# Replacements in a nanobody against a Pirellulaceae protein

The target is a putative transmembrane region and signal peptide protein from Pirellulaceae.

Target sequence: MSRYSMFAVLPCLVFASIVPAQGDEHTQPLLKRLAGVWDVEEGVNQGEEIPEDELEGTIMKIEKNMIITYDREKREVYRALFTVDETKKPVQIDMTTEMKGMPPMKSLGIIQMEEGDEFELCYALPGADRPKEFQSPKGSKVMLFEAERED

Starting nanobody, numbered sequentially along the chain: EVQLVESGGGLVQPGRSLTLSCAASGFTFDLDYAGWYRQAPGKQRELVAAILGDYPMEADSVKGRFTISRDNAKNSIYLQMNSLRPEDTALYYCAKYSRRFIGLLFPDYVAYWGQGTQVTVSS

Structure prediction before any mutation:
């Protein structure tokens, strides 16, 4: 009888250098403005709101070009390297999940900051097209999340 | 309440095929996020294949030889294993992922494991 639970295997990520914007903080690259720890407040999974008791305690930690999501039990449940293209409206974000021995999974999304303390992230499941709006309709293969910076 | 039961393992010669089945009971009919893992003696358990909603994926080491599939009517997933090699010898586990995934769904967040079915590839 197996008594073993899961475990996390770390680390294998390469940190990319981010060239900061010159000038005041209003001109900083989005990548730098996204850095920090974020509470996930709302989520929609293809038309279904994720129940708040399932979201409680979920955080995203963003550092340089990496997103790591932890659940309420402090377990890492998601990790991706990302790039942003601020020349697009909405801003485009490409996320690539890295796992040794697996093909990379790429998710195409859009992201926007709301007042600096909140952002919305809307992305397609692997193999689906980038969303054009911050919506997650039924059958869309699109996820929508709203996060607030942790104090 | 949730049980995953694997079947279809056995002893086979190299180059042959084998189909593993995993039947689930106690599930409600929400999204099927599931996969197959294997553990060879002395090695860590590794992901072999996963299905994320309608998106199947297979590990690089078995791509082109193994295929995951799902039959919702039977509440089952399958692993078709072709061109088997001695290196495929392992205990194969069915796994169901949590619907609690936030962000990109990734198959290493397993909520339930099956008991395993042994696959042995040898002359």
């Amino acid at each position: 009888m197996s008594r073993y639970s899961m475990f996390a295997v770390l680390p294998c990520l390469v940190f990319a250098s981010i060239v900061p914007a010159q000038g005041d903080e209003h001109t900083q690259p989005l990548l730098k403005r996204l850095a920090g720890v974020w509470d996930v407040e709302e989520g929609v999974n293809q038309g279904e709101e994720i129940p708040e008791d399932e979201l409680e305690g979920t955080i995203m930690k963003i550092e340089k070009n990496m997103i790591i999501t932890y659940d309420r039990e402090k377990r890492e449940v998601y990790r991706a390297l990302f790039t942003v293209d601020e020349t697009k409206k909405p801003v485009q974000i490409d996320m690539t999940t890295e796992m040794k021995g697996m093909p990379p999974m790429k998710s195409l999304g859009i992201i926007q900051m709301e007042e600096g303390d909140e952002f919305e992230l809307c992305y397609a499941l692997p193999g689906a097209d980038r969303p054009k709006e911050f919506q997650s309709p039924k059958g869309s293969k699109v996820m929508l999340f709203e996060a607030e910076r942790e104090d | 309440e949730v049980q995953l039961v694997e079947s279809g393992g056995g002893l086979v010669q190299p180059g042959r095929s084998l189909t593993l089945s995993c039947a689930a009971s106690g599930f409600t009919f929400d999204l099927d996020y599931a996969g197959w893992y294997r553990q060879a003696p002395g090695k860590q358990r590794e992901l072999v294949a996963a299905i994320l909603g309608d998106y199947p994926m297979e590990a690089d080491s078995v791509k082109g030889r193994f295929t995951i599939s799902r039959d919702n009517a039977k509440n089952s997933i399958y692993l078709q294993m072709n061109s088997l090699r001695p290196e495929d010898t392992a205990l194969y586990y069915c796994a169901k992922y949590s619907r609690r995934f936030i962000g990109l769904l990734f198959p290493d967040y397993v909520a339930y494991w099956g008991q395993g079915t042994q696959v042995t590839v040898s002359s």

All structures and binding changes here come from a computational model, and none is measured.

## 1. G103L

Q: In the binder's CDR3 loop, the Gly103 backbone hydrogen-bonds to target Tyr123. How does G103L affect the bound state?

A: It is predicted to be stabilised, and this mutant becomes the running best. Leu103 trades the hydrogen bond for packing against target Tyr78, probably burying more nonpolar surface.

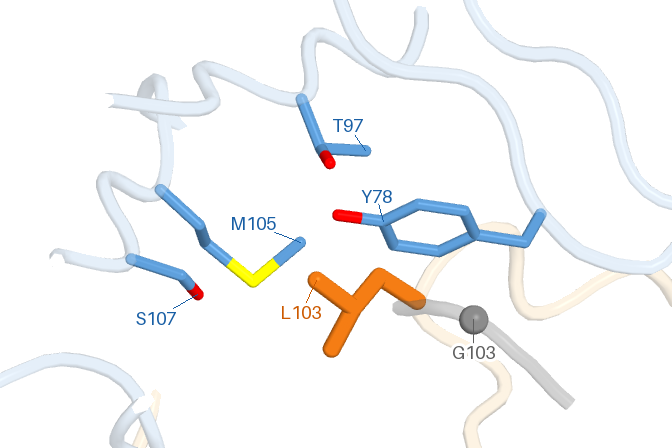
G103L, with the old residue gray, the new one orange, and target Tyr78, Thr97, Met105 and Ser107 blue. Dashes in these pictures mark polar contacts in a single prediction; the discussion ignores those that don't recur across predictions.

## 2. M57Y

Q: Met57, in CDR2, rests against target Met102, Pro103 and Met105. Does the M57Y mutant gain or lose affinity?

A: It loses a great deal of predicted affinity and is dropped. No reliable pose emerges, so it is only a guess that a rigid ring fits this patch less well than flexible methionine.

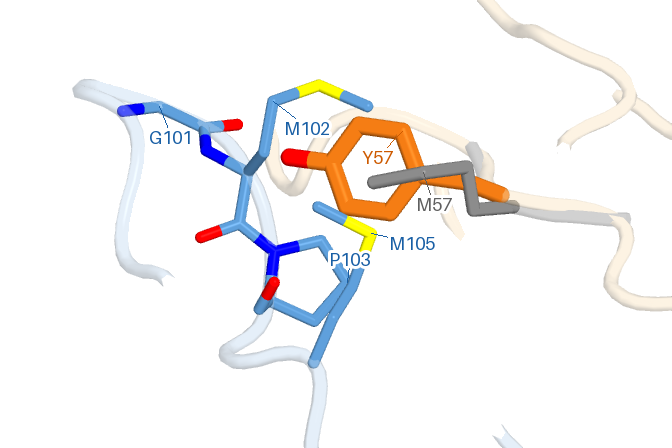
M57Y overlaid on the earlier pose, beside target Met102, Pro103 and Met105.

## 3. A59K+L105H

Q: Ala59, in CDR2, grazes target Gly101 and Met102, while CDR3's Leu105 lies against target Met99. Does A59K+L105H make a better or a worse binder?

A: A worse one, by prediction, so neither is kept. Lys59 remains peripheral, and His105 only brushes target Tyr78. Losing the nonpolar methionine contact may be the cost, though the replacements are not tested separately.

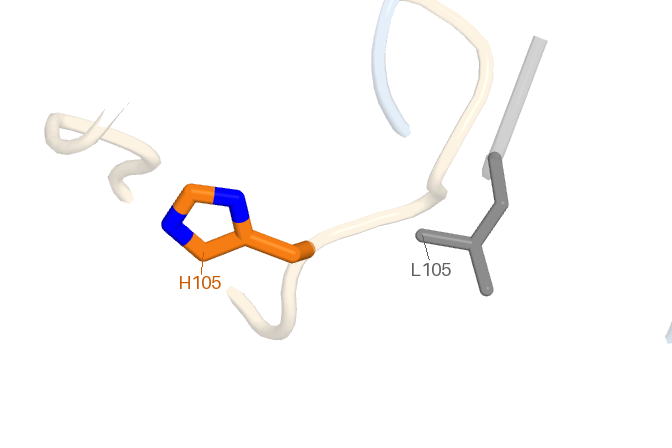
L105H, with no target residue near enough to draw.

## 4. F101Y

Q: Phe101, in CDR3, just reaches target Val77. In what direction, if any, does F101Y move binding?

A: Predicted binding stays about level, and the running best stands. Tyr101 meets target Asp71 while binder Tyr55 leaves target Met105, changes that may cancel.

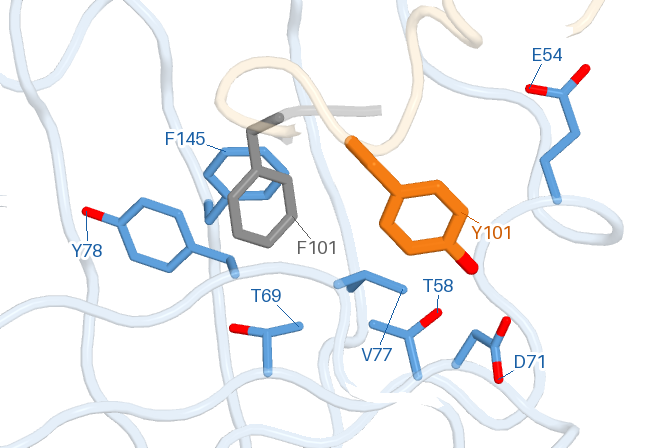
F101Y among target Glu54, Asp71, Val77 and Tyr78.

## 5. L103G+L104N

Q: In CDR3, Leu103 leans on target Tyr78, and Leu104 skims target Val77 and Tyr78. Is L103G+L104N likely to harm binding?

A: No, it is predicted to be neutral, and it is not adopted. Both new residues lightly touch target Tyr78. Since leucine alone improves on glycine at 103, Asn104 may be offsetting the reversal.

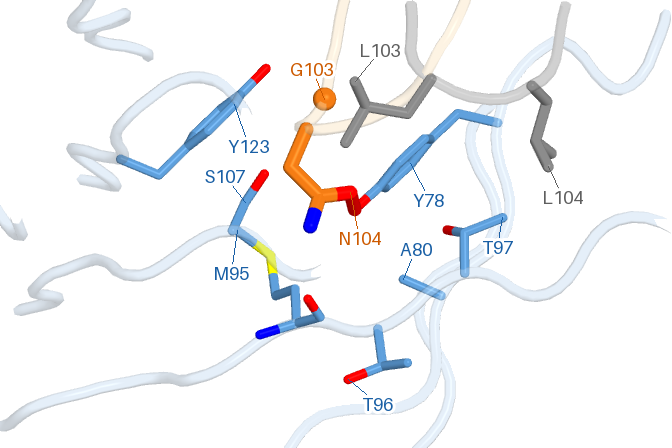
L103G+L104N near target Tyr78, Thr97 and Tyr123.

## 6. F101Y+F106K+D108E

Q: CDR3's Phe101, Phe106 and Asp108 make only glancing contact with target Val77, Glu76 and Arg75, respectively. Does F101Y+F106K+D108E improve binding?

A: Yes, in the model, and all three enter the running best. Tyr101 hydrogen-bonds to the backbone of target Glu54 and packs against target Leu55 and Val77. Lys106 has no lasting partner, and Glu108 hardly reaches target Arg75. F101Y alone is neutral, so its companions may help the loop seat the tyrosine.

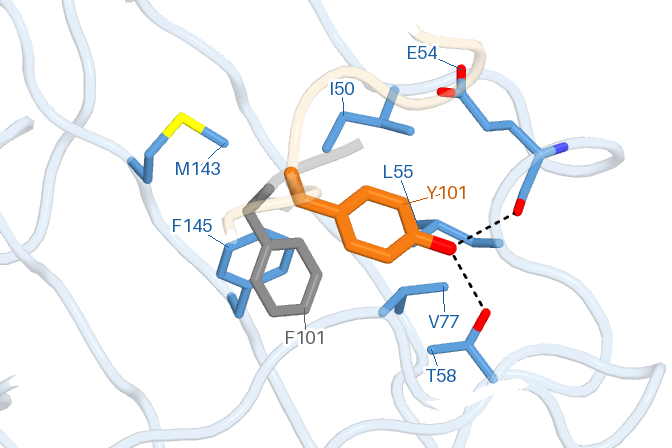
F101Y beside target Glu54, Leu55 and Val77.

## 7. M57Y+E58Y+L104N

Q: Binder Met57 covers target Met102, Pro103 and Met105, with neighbouring Glu58 at that patch's edge. Binder Leu104 lies along target Glu76, Val77 and Tyr78. What does M57Y+E58Y+L104N do to the bound state?

A: It is predicted to be greatly destabilised, and the mutant is discarded. Tyr57 retains only target Pro103, Tyr58 makes no stable contact, and Asn104 hydrogen-bonds to target Val77's backbone. Binder Leu47 and Asp60 lose target Met102 and Gly101, respectively, suggesting that the tyrosines disturb the fit against this loop.

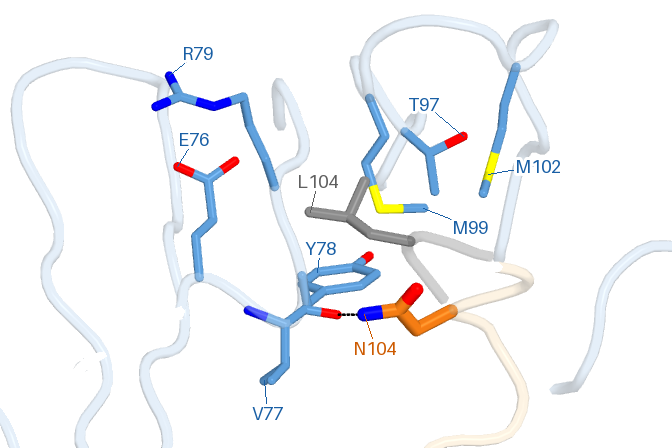
L104N beside target Glu76, Val77 and Tyr78.

## 8. A59M+R99N+Y101T

Q: Binder Ala59 grazes target Gly101 and Met102, CDR3's Arg99 forms a salt bridge with target Asp71, and binder Tyr101 engages target Glu54, Leu55 and Val77. Does A59M+R99N+Y101T gain or lose affinity?

A: Computed affinity falls sharply, so nothing is kept. Met59 packs against target Gly101 and Met102, but binder Leu47 and Asp60 lose packing there. Asn99 makes a backbone hydrogen bond to target Asn45, and Thr101 touches little. Losing both a charge pair and an aromatic contact plausibly contributes.

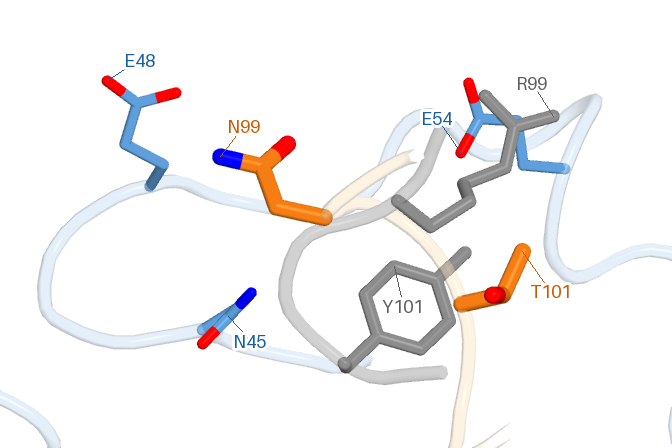
R99N+Y101T with target Asn45, Glu48 and Glu54.

## 9. S98H

Q: Ser98, in CDR3, brushes target Glu54. Is the binder better or worse with S98H?

A: It is predicted to be worse, so serine stays. His98 has no consistent target contact, while binder Tyr109 gains one with target Arg75. These contacts do not explain the decline.

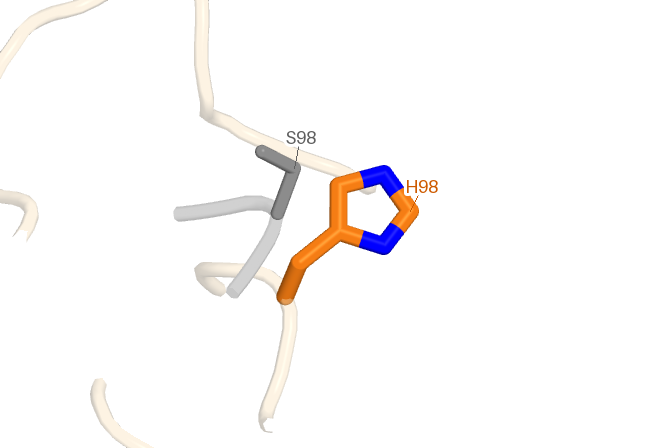
S98H, with no target residue within drawing range.

## 10. L104W

Q: Binder Leu104 sits against target Glu76, Val77 and Tyr78. Which way, if any, does L104W move binding?

A: Upward, by prediction, and Trp104 joins the running best. Its broad ring spans target Thr58, Thr69 and Val77. Binder Tyr33 gains a hydrogen bond to target Gln46, and binder Arg100 a salt bridge to target Glu54, so the benefit may be partly indirect.

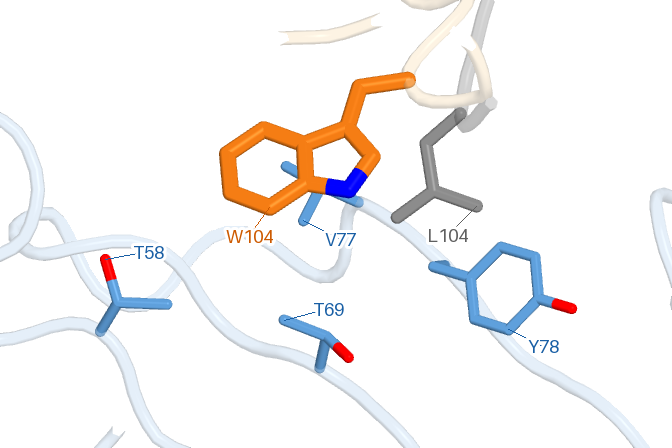
L104W with target Thr58, Thr69, Val77 and Tyr78.

## 11. D54N+R100S+Y109K

Q: CDR2's Asp54 and CDR3's Arg100 form salt bridges with target Lys141 and Glu54, respectively, and CDR3's Tyr109 hydrogen-bonds to target Asp71. Is D54N+R100S+Y109K likely to be harmful?

A: Yes, the predicted harm is large, and the running best stands. Asn54 scarcely reaches target Lys141, and Ser100 offers target Glu54 only a hydrogen bond. Lys109 pairs with target Asp71 but sits near positive target Arg75. One new salt bridge probably cannot repay the two lost.

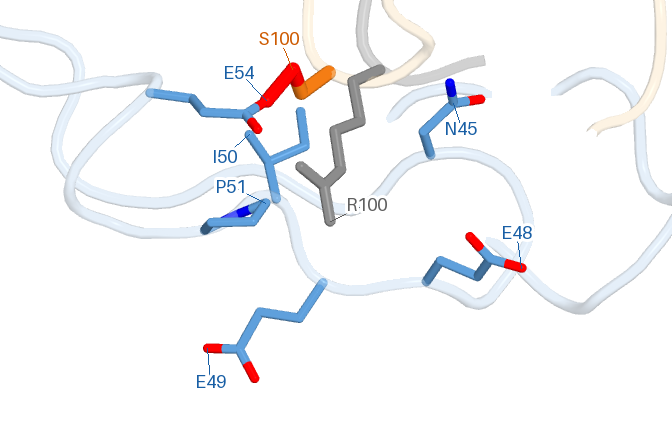
R100S near target Asn45, Glu48, Pro51 and Glu54.

## 12. Y33W+Y55E+E108D

Q: CDR1's Tyr33 hydrogen-bonds to target Gln46, CDR2's Tyr55 rests on target Met105 and Pro126, and CDR3's Glu108 meets target Arg75. How does Y33W+Y55E+E108D affect the bound state?

A: It is strongly destabilised in the model, and the mutant is set aside. The pose shifts: Trp33 skims target Met105, Glu55 meets target Gly127, and Asp108 loses steady contact. A carboxylate probably suits the nonpolar site at binder position 55 poorly, though any of the three could contribute.

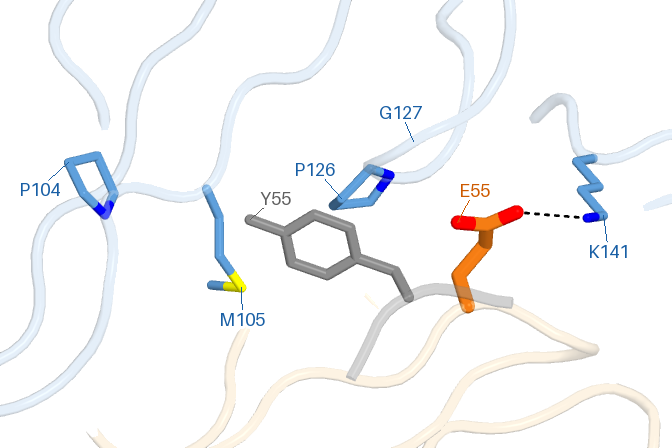
Y55E near target Met105, Pro126 and Gly127.

## 13. M57F+A59Q+Y109K

Q: Binder Met57 and Ala59 both contact target Met102, and Met57 also reaches target Met105. Binder Tyr109 engages target Asp71 and Val77. Does M57F+A59Q+Y109K gain or lose affinity?

A: It loses heavily in predicted affinity and is dropped. Phe57 trades target Met105 for Pro103, Gln59 touches little, and binder Asp60 loses its backbone bond to target Gly101. Lys109 lies near target Arg75 without a salt bridge. Poorer packing and charge repulsion may both matter.

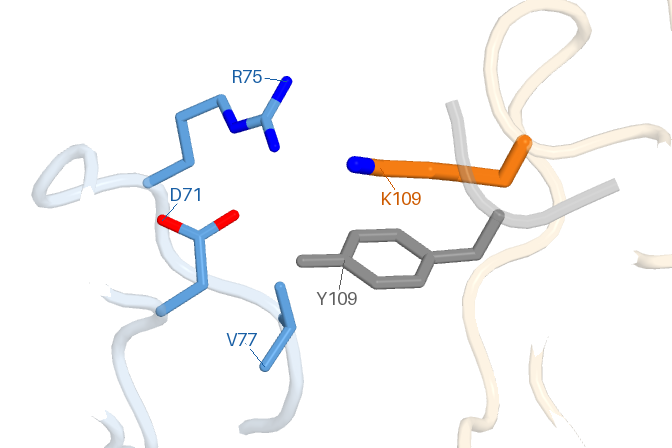
Y109K with target Asp71, Arg75 and Val77.

## 14. Y55H

Q: Binder Tyr55 lies on target Met105 and Pro126. Does Y55H yield a better or a worse binder?

A: A worse one, as computed, so tyrosine stays. His55 keeps both partners, but its smaller, more polar ring probably covers them less well.

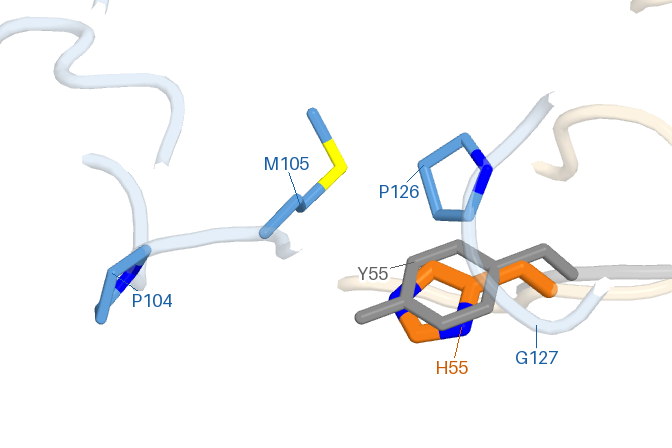
Y55H beside target Met105 and Pro126.

## 15. D32Y

Q: Asp32, in CDR1, has no persistent target contact. In what direction, if any, does D32Y move binding?

A: Predicted binding moves steeply downward, and aspartate stays. Tyr32 also lacks a partner, while binder Tyr33 loses its bond to target Gln46 and binder Tyr55 leaves target Met105. The effect may be indirect, through loop shape.

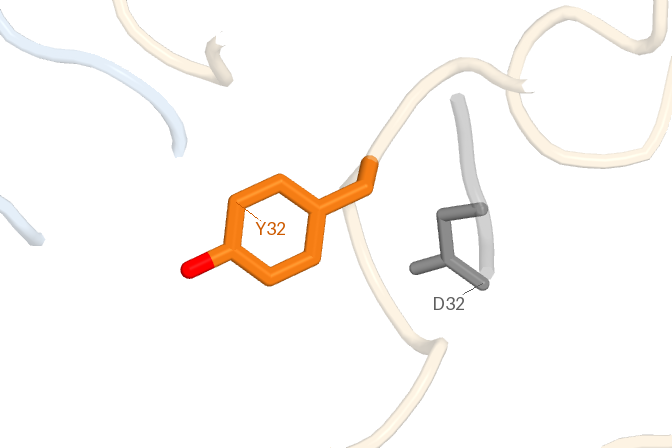
D32Y, with no target residue close enough to show.

## 16. W104N+L105F

Q: Binder Trp104 spans target Thr58, Thr69 and Val77, and binder Leu105 touches target Met99. Is W104N+L105F likely to harm binding?

A: No, it is predicted to help, and both enter the running best. Asn104 keeps only target Val77, while Phe105 settles against target Met102 and Met105. Binder Asp60 adds a hydrogen bond to target Met102's backbone. Aromatic rings pack well with methionine, which may explain the gain, but neither replacement is isolated.

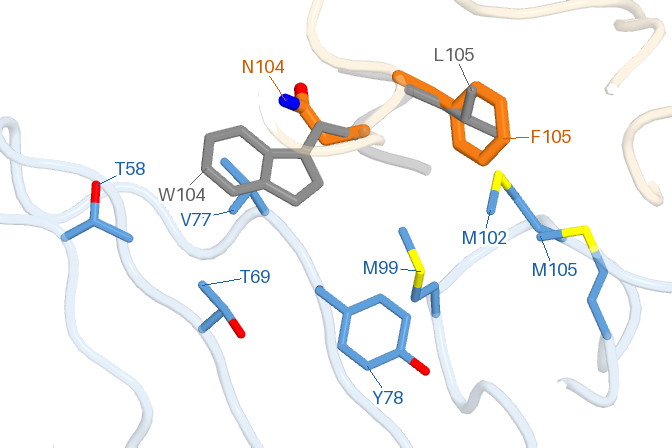
W104N+L105F with target Val77, Met99, Met102 and Met105.

## 17. M57Y+R100S+I102N

Q: Binder Met57 covers target Met102, Pro103 and Met105. In CDR3, Arg100 pairs with target Glu48, and Ile102 nestles against target Leu55 and Phe145. Does M57Y+R100S+I102N improve binding?

A: No, predicted binding is far worse, and the mutant is discarded. The pose is too uncertain to assign contacts. M57Y is damaging alone in an earlier background, and removing a charge and a nonpolar anchor may add to that.

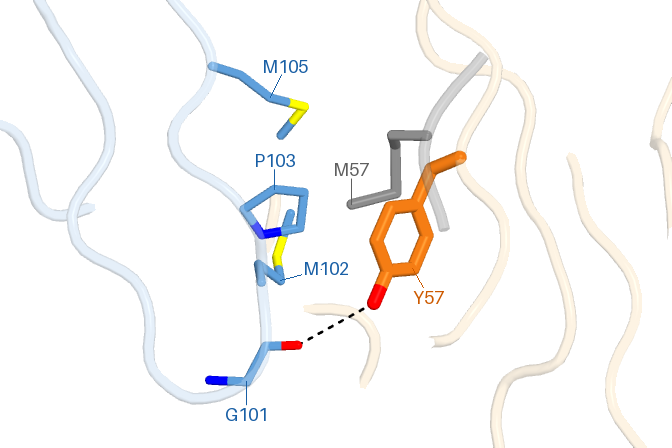
M57Y with target Gly101, Met102, Pro103 and Met105.

## What this target wants from a binder

The best design is mutant 16, predicted to bind far better than the start, with a confidently modelled interface. Relative to the start it carries F101Y+G103L+L104N+L105F+F106K+D108E, all in CDR3.

Final sequence: EVQLVESGGGLVQPGRSLTLSCAASGFTFDLDYAGWYRQAPGKQRELVAAILGDYPMEADSVKGRFTISRDNAKNSIYLQMNSLRPEDTALYYCAKYSRRYILNFKPEYVAYWGQGTQVTVSS

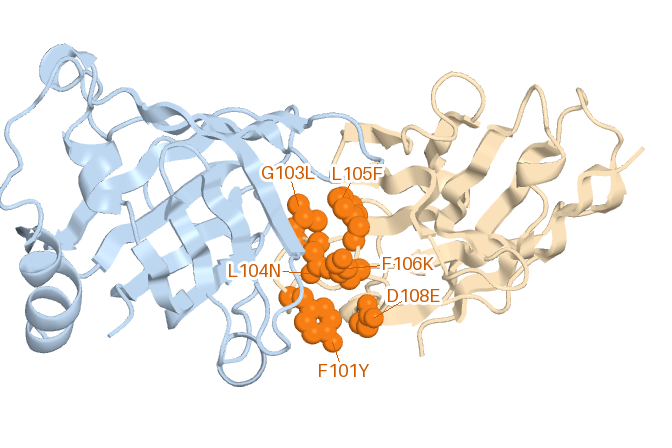
The final complex, with the target pale blue, the binder pale orange and the changed side chains as orange spheres.

The predictions favor nonpolar cover for target Met102, Pro103, Met105 and Pro126. The binder supplies flexible Met57, aromatic Tyr55 and Phe105, and framework Leu47, while its Asp60 hydrogen-bonds to the adjoining target backbone. Binder Ile102 covers a second nonpolar patch at target Leu55 and Phe145.

Around these patches, they favor complementary charges: binder Asp54, Arg100 and Glu108 face target Lys141, Glu48 and Arg75, respectively. Binder Tyr33 and the Tyr101 backbone hydrogen-bond to target Asn45, and binder Tyr109 to target Asp71. Binder position 104 accepts large or small side chains, depending on its neighbours.

Single replacements in the binder argue against tyrosine at 32 or 57 and histidine at 55 or 98. Less directly, the combined mutants suggest avoiding phenylalanine at 57, larger residues at 59, glutamate at 55, lysine at 109 and the removal of salt bridges.